The target was cofilin, from saccharomyceta.

Target sequence: MSRSGVAVADESMKAFNDLKLGKKYKFVLYGLNDSKTEIIVKETSDAQDYDAFLEKLPEDDCLYAVYDFEYEIGGNEGKRSKIIFYTWSPDTAPVRAKMVYASSKDALRRALNGVSTDIQGTDFSEVAYESVLDRVSKGAGSH

Starting antibody Fv, with heavy (HC) and light (LC) chains each numbered sequentially: VH: QVQLQQSGPELVRPGVSVKISCKGSGYDLITSLIHWVKQSHAESLEWIGVIFPLLGKINYNQKFKDKATMTVDISSSTAYLELARLTSEDSAIYYCARTKLFAGSFAYWGQGTLVTVSS VL: DIVMTQTPKFLLVSAGDKVTITCKASQSILVTLTWYQQKPGQSPKLLIYYASSRYTGVPDRFTGSGYGTDFTFTISTVQAEDLAVYFCQQGSDKPYTFGGGTKVEIK

Backbone model:
Amino acid sequence: MSRSGVAVADESMKAFNDLKLGKKYKFVLYGLNDSKTEIIVKETSDAQDYDAFLEKLPEDDCLYAVYDFEYEIGGNEGKRSKIIFYTWSPDTAPVRAKMVYASSKDALRRALNGVSTDIQGTDFSEVAYESVLDRVSKGAGSH
Amino acid sequence: QVQLQQSGPELVRPGVSVKISCKGSGYDLITSLIHWVKQSHAESLEWIGVIFPLLGKINYNQKFKDKATMTVDISSSTAYLELARLTSEDSAIYYCARTKLFAGSFAYWGQGTLVTVSS
Amino acid sequence: DIVMTQTPKFLLVSAGDKVTITCKASQSILVTLTWYQQKPGQSPKLLIYYASSRYTGVPDRFTGSGYGTDFTFTISTVQAEDLAVYFCQQGSDKPYTFGGGTKVEIK
Repeated sequence: MSRSGVAVADESMKAFNDLKLGKKYKFVLYGLNDSKTEIIVKETSDAQDYDAFLEKLPEDDCLYAVYDFEYEIGGNEGKRSKIIFYTWSPDTAPVRAKMVYASSKDALRRALNGVSTDIQGTDFSEVAYESVLDRVSKGAGSH
Repeated sequence: QVQLQQSGPELVRPGVSVKISCKGSGYDLITSLIHWVKQSHAESLEWIGVIFPLLGKINYNQKFKDKATMTVDISSSTAYLELARLTSEDSAIYYCARTKLFAGSFAYWGQGTLVTVSS
Repeated sequence: DIVMTQTPKFLLVSAGDKVTITCKASQSILVTLTWYQQKPGQSPKLLIYYASSRYTGVPDRFTGSGYGTDFTFTISTVQAEDLAVYFCQQGSDKPYTFGGGTKVEIK
């Protein structure tokens, strides 16, 4: 149960499972519906380029996202992937939006099984490919 | 307060090029997606492309890739649209626009630049 | 390219009437649908984003709804100042594309 009382729409859970289990999407964007009562799917994409994801982040509003982040460790050691959860809350977003999204985060995050890394983004530098790569490749002592 | 100020109207002959400017204030051009849109008549809007200076990314609508060139000058906070080898089909109002809420939704528009191609 | 089919092309209405404009996308765009108003001699103005969310300062008489391929824009009680051309636009896939517009005139 979230502090805001916001529910997670069934389609939001389906989209996550399509990303995690079905490999149907590379990323999913989530937001609140108009009445602020449910977290719904805003967009899905199978675009493989991480920069395509960054282009979708609004400058003046909040959202949540999940990304199936693939990366390589140590040359020929093969590819790894981690599911990353983003809270996008830029400084230029309305204060009320920032408050509602912060208080609604736990409702969505707790429902998403298999997320390995949480990222809070307030500007593009915090969510840039190199920053995320550094987090997923070094943060838990991983190799 | 975001404002997009475009250069003034252009009256040009066929075959020449024109370069339209879009100067912004109240936002950081480096981290903005700047879009260009053509309006040929009251009910015809066409997306030309987008430039994202932070990532060095430029995407053109395929229809315009041989016509339009988008560039930016960070030091002056100005985006540019150059239109090459103009014909009468290029006569239109050209807008710069910025997203606010997601990449495909244009919350801020310049005032438009009328380009008239005449003999 | 995603084709946006907007109907009707023209409406002549009286002040106080309800205006309904529809937009159909040639493939699903979920909720990535924007509605603009363009008054004579002005730039387009964003009214509705994400199919149903009103932009800041937009009066309550303007509403949007829809999901997937079928979208509706409504002016519940049209006013003289609403004389404009209205456009839908999809933001799901590049190139972004616009509907053909609906000219609304008030008699």

Every structure and binding outcome here was predicted by computer, and none was measured in an assay.

The first round tried LC Y49D, replacing a framework tyrosine that had no consistent contact with cofilin. This was predicted to impair binding severely and was dropped. The complex could no longer be modelled reliably, so contacts offered no explanation, though the ring may have supported the neighboring loops.

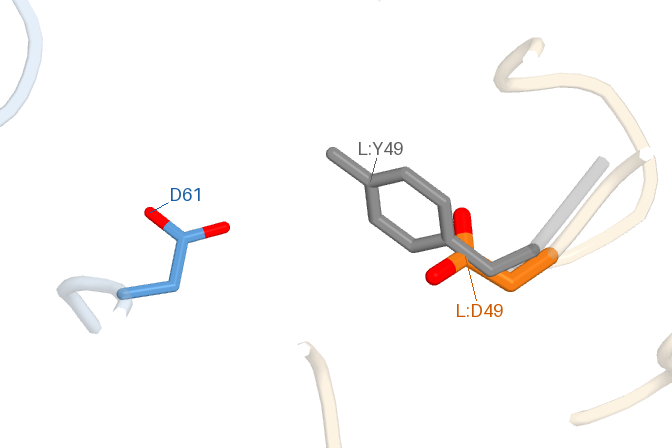
LC Y49D with cofilin's Asp61, showing the old side chain in gray, the new one in orange and target residues in blue. Each close-up shows one of several predicted models, with close polar atoms joined by dashes; a bond that most other predictions lack is treated as absent in the text.

HC T31D changed a CDR-H1 threonine that only grazed cofilin's Glu59 and Phe124. Predicted binding stayed about the same, and the threonine remained. Aspartate brushed the same residues just as lightly, perhaps too far out on the rim for its charge to matter.

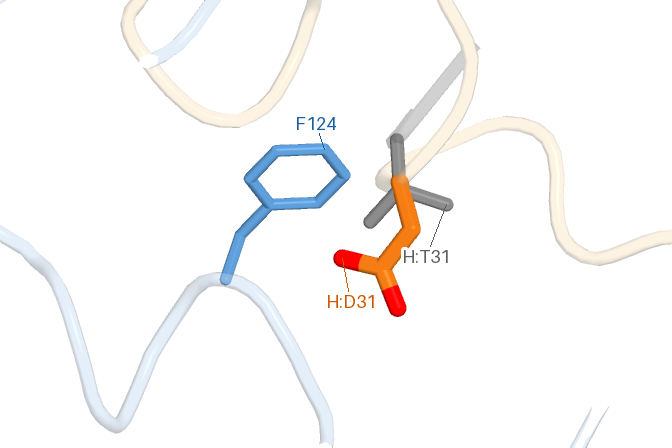
HC T31D with cofilin's Phe124.

In CDR-H3, HC Lys100 lay against cofilin's Asp60 and formed backbone-to-backbone hydrogen bonds with Glu59 and Asp60. HC K100G was predicted to improve binding greatly, and this design became the parent sequence for subsequent substitutions. Glycine kept the backbone bonds, while HC Arg98 now rested against the target's Glu59. The lysine had formed no salt bridge despite its acidic neighbors, and removing it may have let the two loops fit together more comfortably.

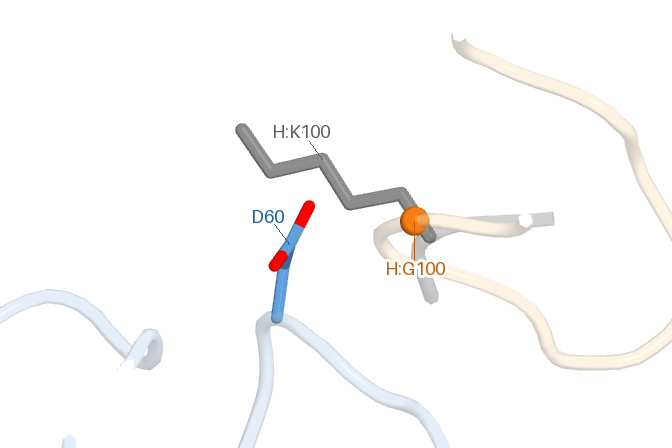
HC K100G with cofilin's Asp60.

Next door, HC Leu101 leaned on the target's Asp60 and Asp61. Substituting it with L101D left predicted binding essentially unchanged, so leucine stayed. The aspartate still touched Asp61 and brought its negative charge close to both acids. Exposure to water may have softened the expected repulsion.

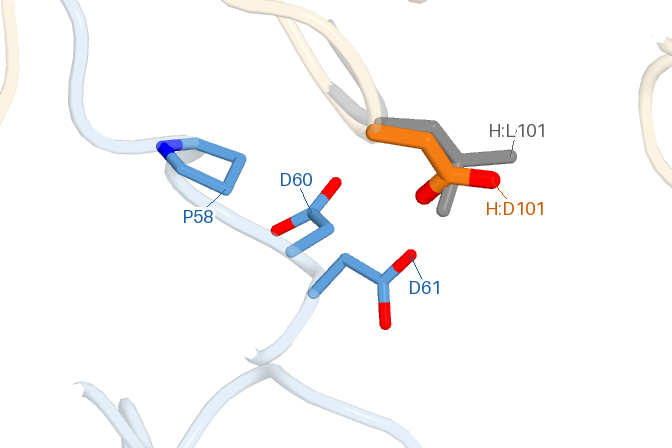
HC L101D with cofilin's Pro58, Asp60 and Asp61.

The following round tested HC K57R in CDR-H2, where lysine both touched and formed a salt bridge with Asp51, on a cofilin helix. The substitution was predicted to improve binding and joined the parent sequence. Arginine preserved both interactions. Nearby, HC Asn59 gained a hydrogen bond to Asp51, and HC Phe52 met the target's Leu54. Arginine's broad, flat charged group may have helped seat the loop against the helix.

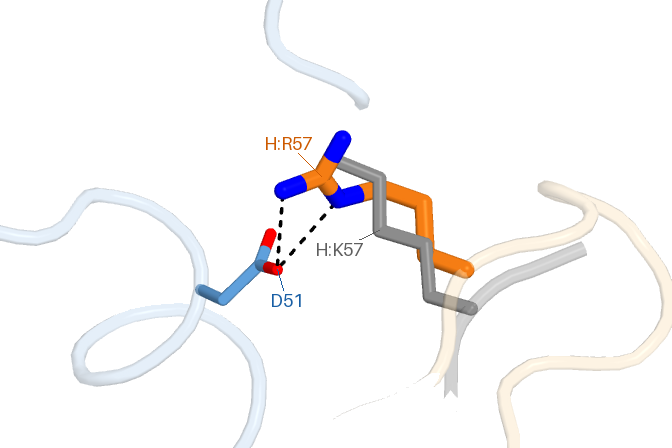
HC K57R with cofilin's Asp51.

HC Thr99, in CDR-H3, was hydrogen-bonded to cofilin's Glu59. Removing its methyl group with T99S was predicted to impair binding, and threonine was retained. Serine made the same bond, but HC Leu54 and Leu55 lost contacts along the target's Asp123 to Ser125. Threonine's branched side chain may have steadied the loop and, indirectly, the wider interface.

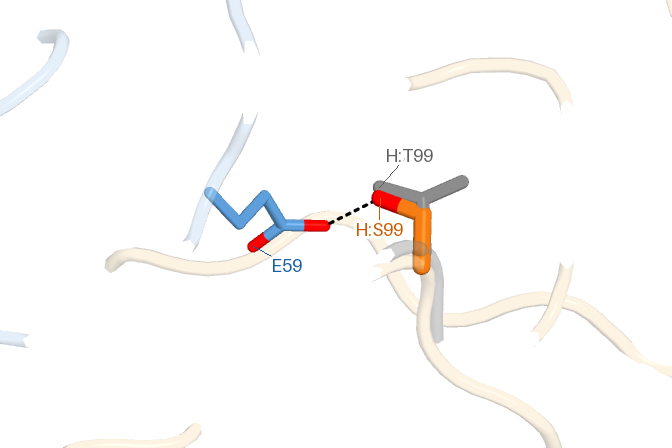
HC T99S with cofilin's Glu59.

HC L101R returned to the leucine lying against the target's Asp60 and Asp61. The prediction showed no real change in binding, and the parent sequence stood. Arginine kept those contacts and added a salt bridge to Asp61. Since neither charge had made a difference here, the position was probably exposed enough for water to compete with any pairing.

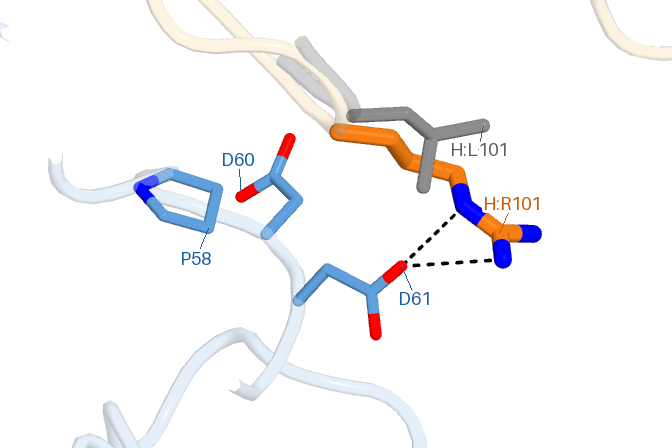
HC L101R with cofilin's Pro58, Asp60 and Asp61.

HC L55A shortened a CDR-H2 leucine that sat against cofilin's Phe124, Ser125 and Ala128. Binding was predicted to be greatly impaired, and the substitution was discarded. Alanine touched the target's Asp51 instead, and HC Asn59 lost its hydrogen bonds to Asp51 and Glu55. A lone methyl group was probably too small to cover the partly hydrophobic patch that leucine had reached.

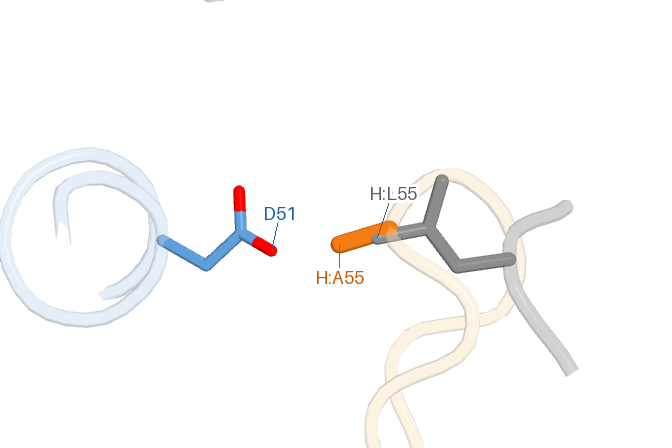
HC L55A with cofilin's Asp51, the old binder overlaid on the new pose.

HC Gly100 held the target's Glu59 and Asp60 through backbone hydrogen bonds alone. Giving it a side chain with G100N was predicted to impair binding, so glycine stayed. Asparagine kept the bonds and pressed against Asp60, as lysine had, while HC Leu101 lost contact with that residue. Both larger residues had fared worse than glycine, suggesting that this spot needed either room or an unusually flexible backbone.

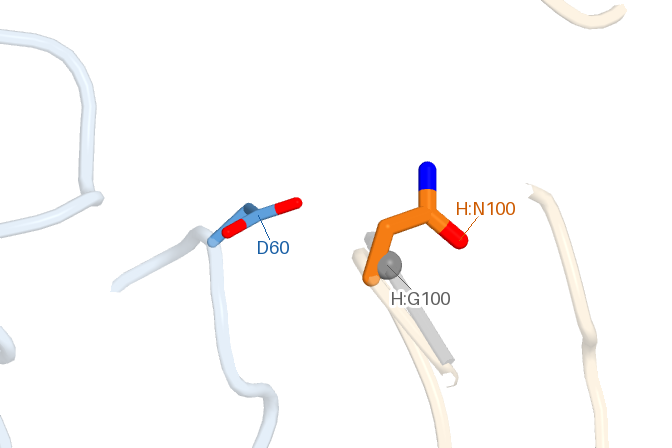
HC G100N with cofilin's Asp60.

Also in CDR-H3, HC Arg98 rested on cofilin's Glu59 and formed a salt bridge with Asp60. For HC R98I, the prediction was a large impairment of binding, and it went no further. Isoleucine found no lasting contact with the target, and the antibody shifted position. Shorter and uncharged, it could not replace what was probably an electrostatic anchor on the acidic loop.

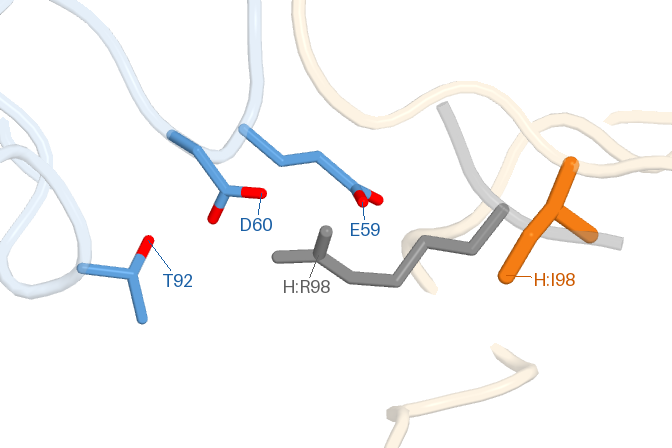
HC R98I with cofilin's Glu59, Asp60 and Thr92.

LC T32K altered a CDR-L1 threonine that lightly touched Glu43, on a cofilin strand. It was predicted to impair binding and was set aside. Lysine formed a salt bridge with Glu43 but also came near the target's Lys56, and several CDR-H2 contacts disappeared. Repulsion between the lysines, or the added bulk, may have outweighed the new pairing.

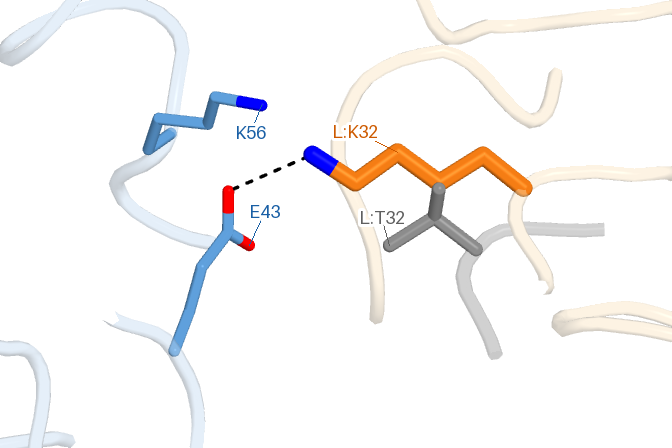
LC T32K with cofilin's Glu43 and Lys56.

In CDR-H2, HC Leu54 lay against the target's Asp123 and Ser125. With L54K, predicted binding was about level with that of the parent sequence, which was kept. Lysine formed a salt bridge with Asp123, while HC Ser32 lost its hydrogen bond to cofilin's Glu59. The gains and losses may simply have balanced.

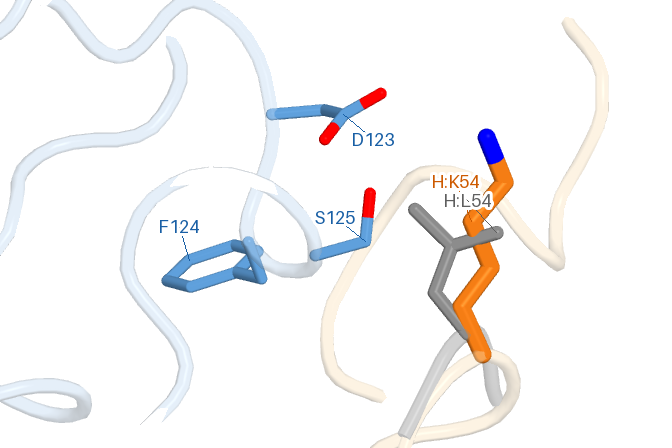
HC L54K with cofilin's Asp123, Phe124 and Ser125.

HC N59Y replaced the CDR-H2 asparagine that was hydrogen-bonded to cofilin's Asp51 and Glu55. This was predicted to impair binding, leaving asparagine in place. Tyrosine made no stable contact with the target, and the binding pose moved. Its bulky ring probably could not present a hydrogen-bond donor where the compact amide had.

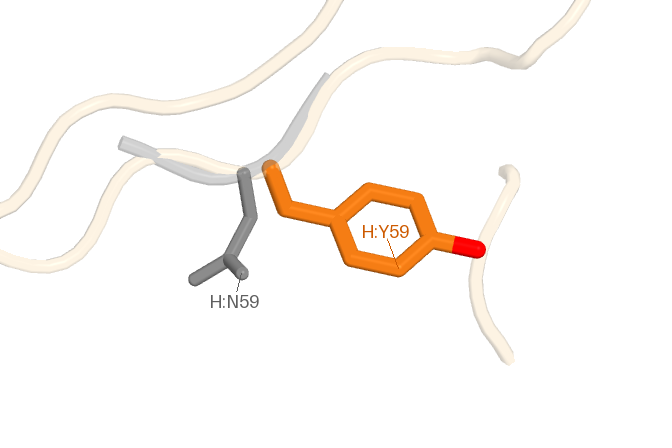
HC N59Y, with the old binder overlaid on the new pose and no cofilin residue close enough to draw.

HC Leu33, in CDR-H1, touched the target's Glu55 and Phe124, and its backbone was hydrogen-bonded to Glu59. Predicted binding improved with L33K, which entered the parent sequence. Lysine kept the backbone bond, lay along cofilin's Glu55 and Glu59, formed a salt bridge with Glu59 and donated hydrogen bonds to the backbone of Glu55 and Leu57. The pose shifted, bringing HC Thr31 and Leu54 against Phe124. The amine likely suited this cluster of oxygen atoms, where the helix gave way to the acidic loop.

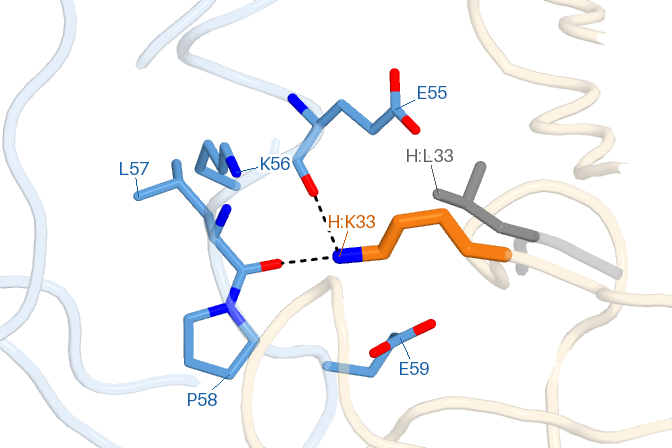
HC L33K with cofilin's Glu55, Lys56, Leu57, Pro58 and Glu59, the old binder overlaid on the new pose.

HC F102H exchanged a CDR-H3 phenylalanine that only skimmed cofilin's Glu43 and Pro58. Binding was predicted to be much the same, and the substitution was not adopted. Histidine added a hydrogen bond to Glu43, which may have done little more than repay the cost of displacing water.

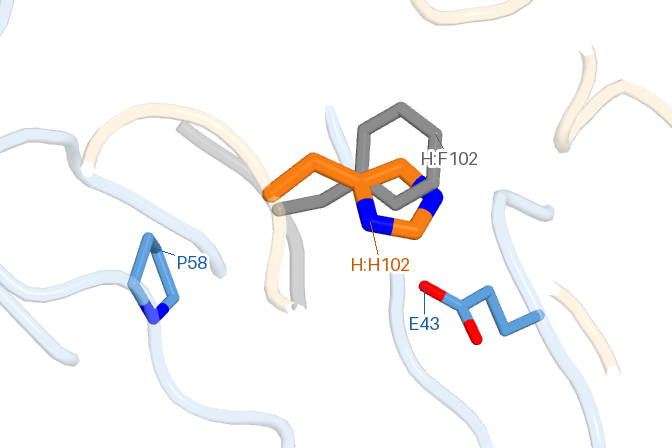
HC F102H with cofilin's Glu43 and Pro58.

HC Leu54, now resting on the target's Phe124, was revisited with L54I. This had no appreciable effect on predicted binding, so leucine remained. Isoleucine made only glancing contact with the ring. Together with the earlier lysine result, that suggested a tolerant position at the interface's edge.

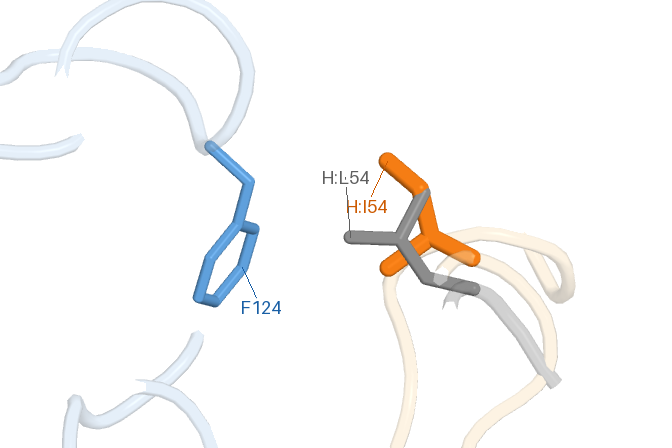
HC L54I with cofilin's Phe124.

The best design combined HC K100G, K57R and L33K. It was predicted to bind far better than the starting antibody, with a confidently modelled interface.

Final sequence: VH: QVQLQQSGPELVRPGVSVKISCKGSGYDLITSKIHWVKQSHAESLEWIGVIFPLLGRINYNQKFKDKATMTVDISSSTAYLELARLTSEDSAIYYCARTGLFAGSFAYWGQGTLVTVSS VL: DIVMTQTPKFLLVSAGDKVTITCKASQSILVTLTWYQQKPGQSPKLLIYYASSRYTGVPDRFTGSGYGTDFTFTISTVQAEDLAVYFCQQGSDKPYTFGGGTKVEIK

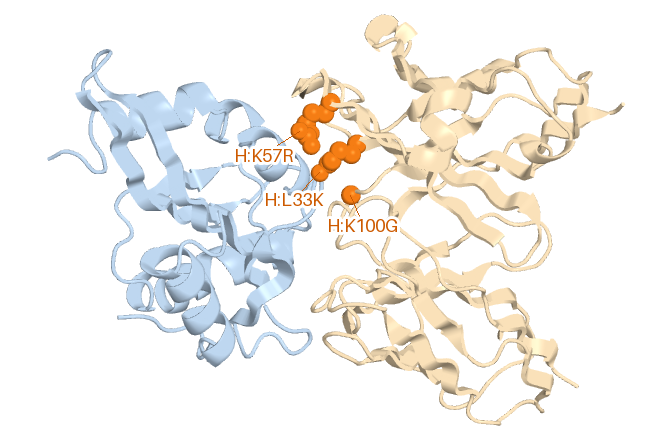
The whole final complex, with cofilin in pale blue, the antibody in pale orange and side chains that differ from the start as orange spheres.

Overall, the predictions favored well-placed positive charge against cofilin's acidic surface. HC Lys33 engaged the target's Glu59 and nearby backbone, HC Arg98 paired with Asp60, and HC Arg57 ended up forming salt bridges with Asp49 and Glu55 while resting on Asp51. Against the acidic loop, threonine was preferred at HC 99 and glycine at HC 100. Large hydrophobic side chains suited HC 52 and 55, which covered the target's Phe124 and the helix bearing Asp51, Leu54 and Glu55. LC Leu30, Val31, Thr32 and Tyr50 lay against cofilin's Lys42 and Glu43, and LC Lys94 paired with its Glu55.

The predictions argued against shrinking HC Leu55 or Thr99, making HC Arg98 hydrophobic, enlarging HC Gly100 or Asn59, placing lysine at LC 32 near the target's Lys56, and making LC Tyr49 acidic. HC 31, 54, 101 and 102 tolerated the substitutions tried, but new salt bridges or hydrogen bonds among them brought no predicted gain. Charge appeared most useful where the side chain also fitted closely and had no like charge beside it.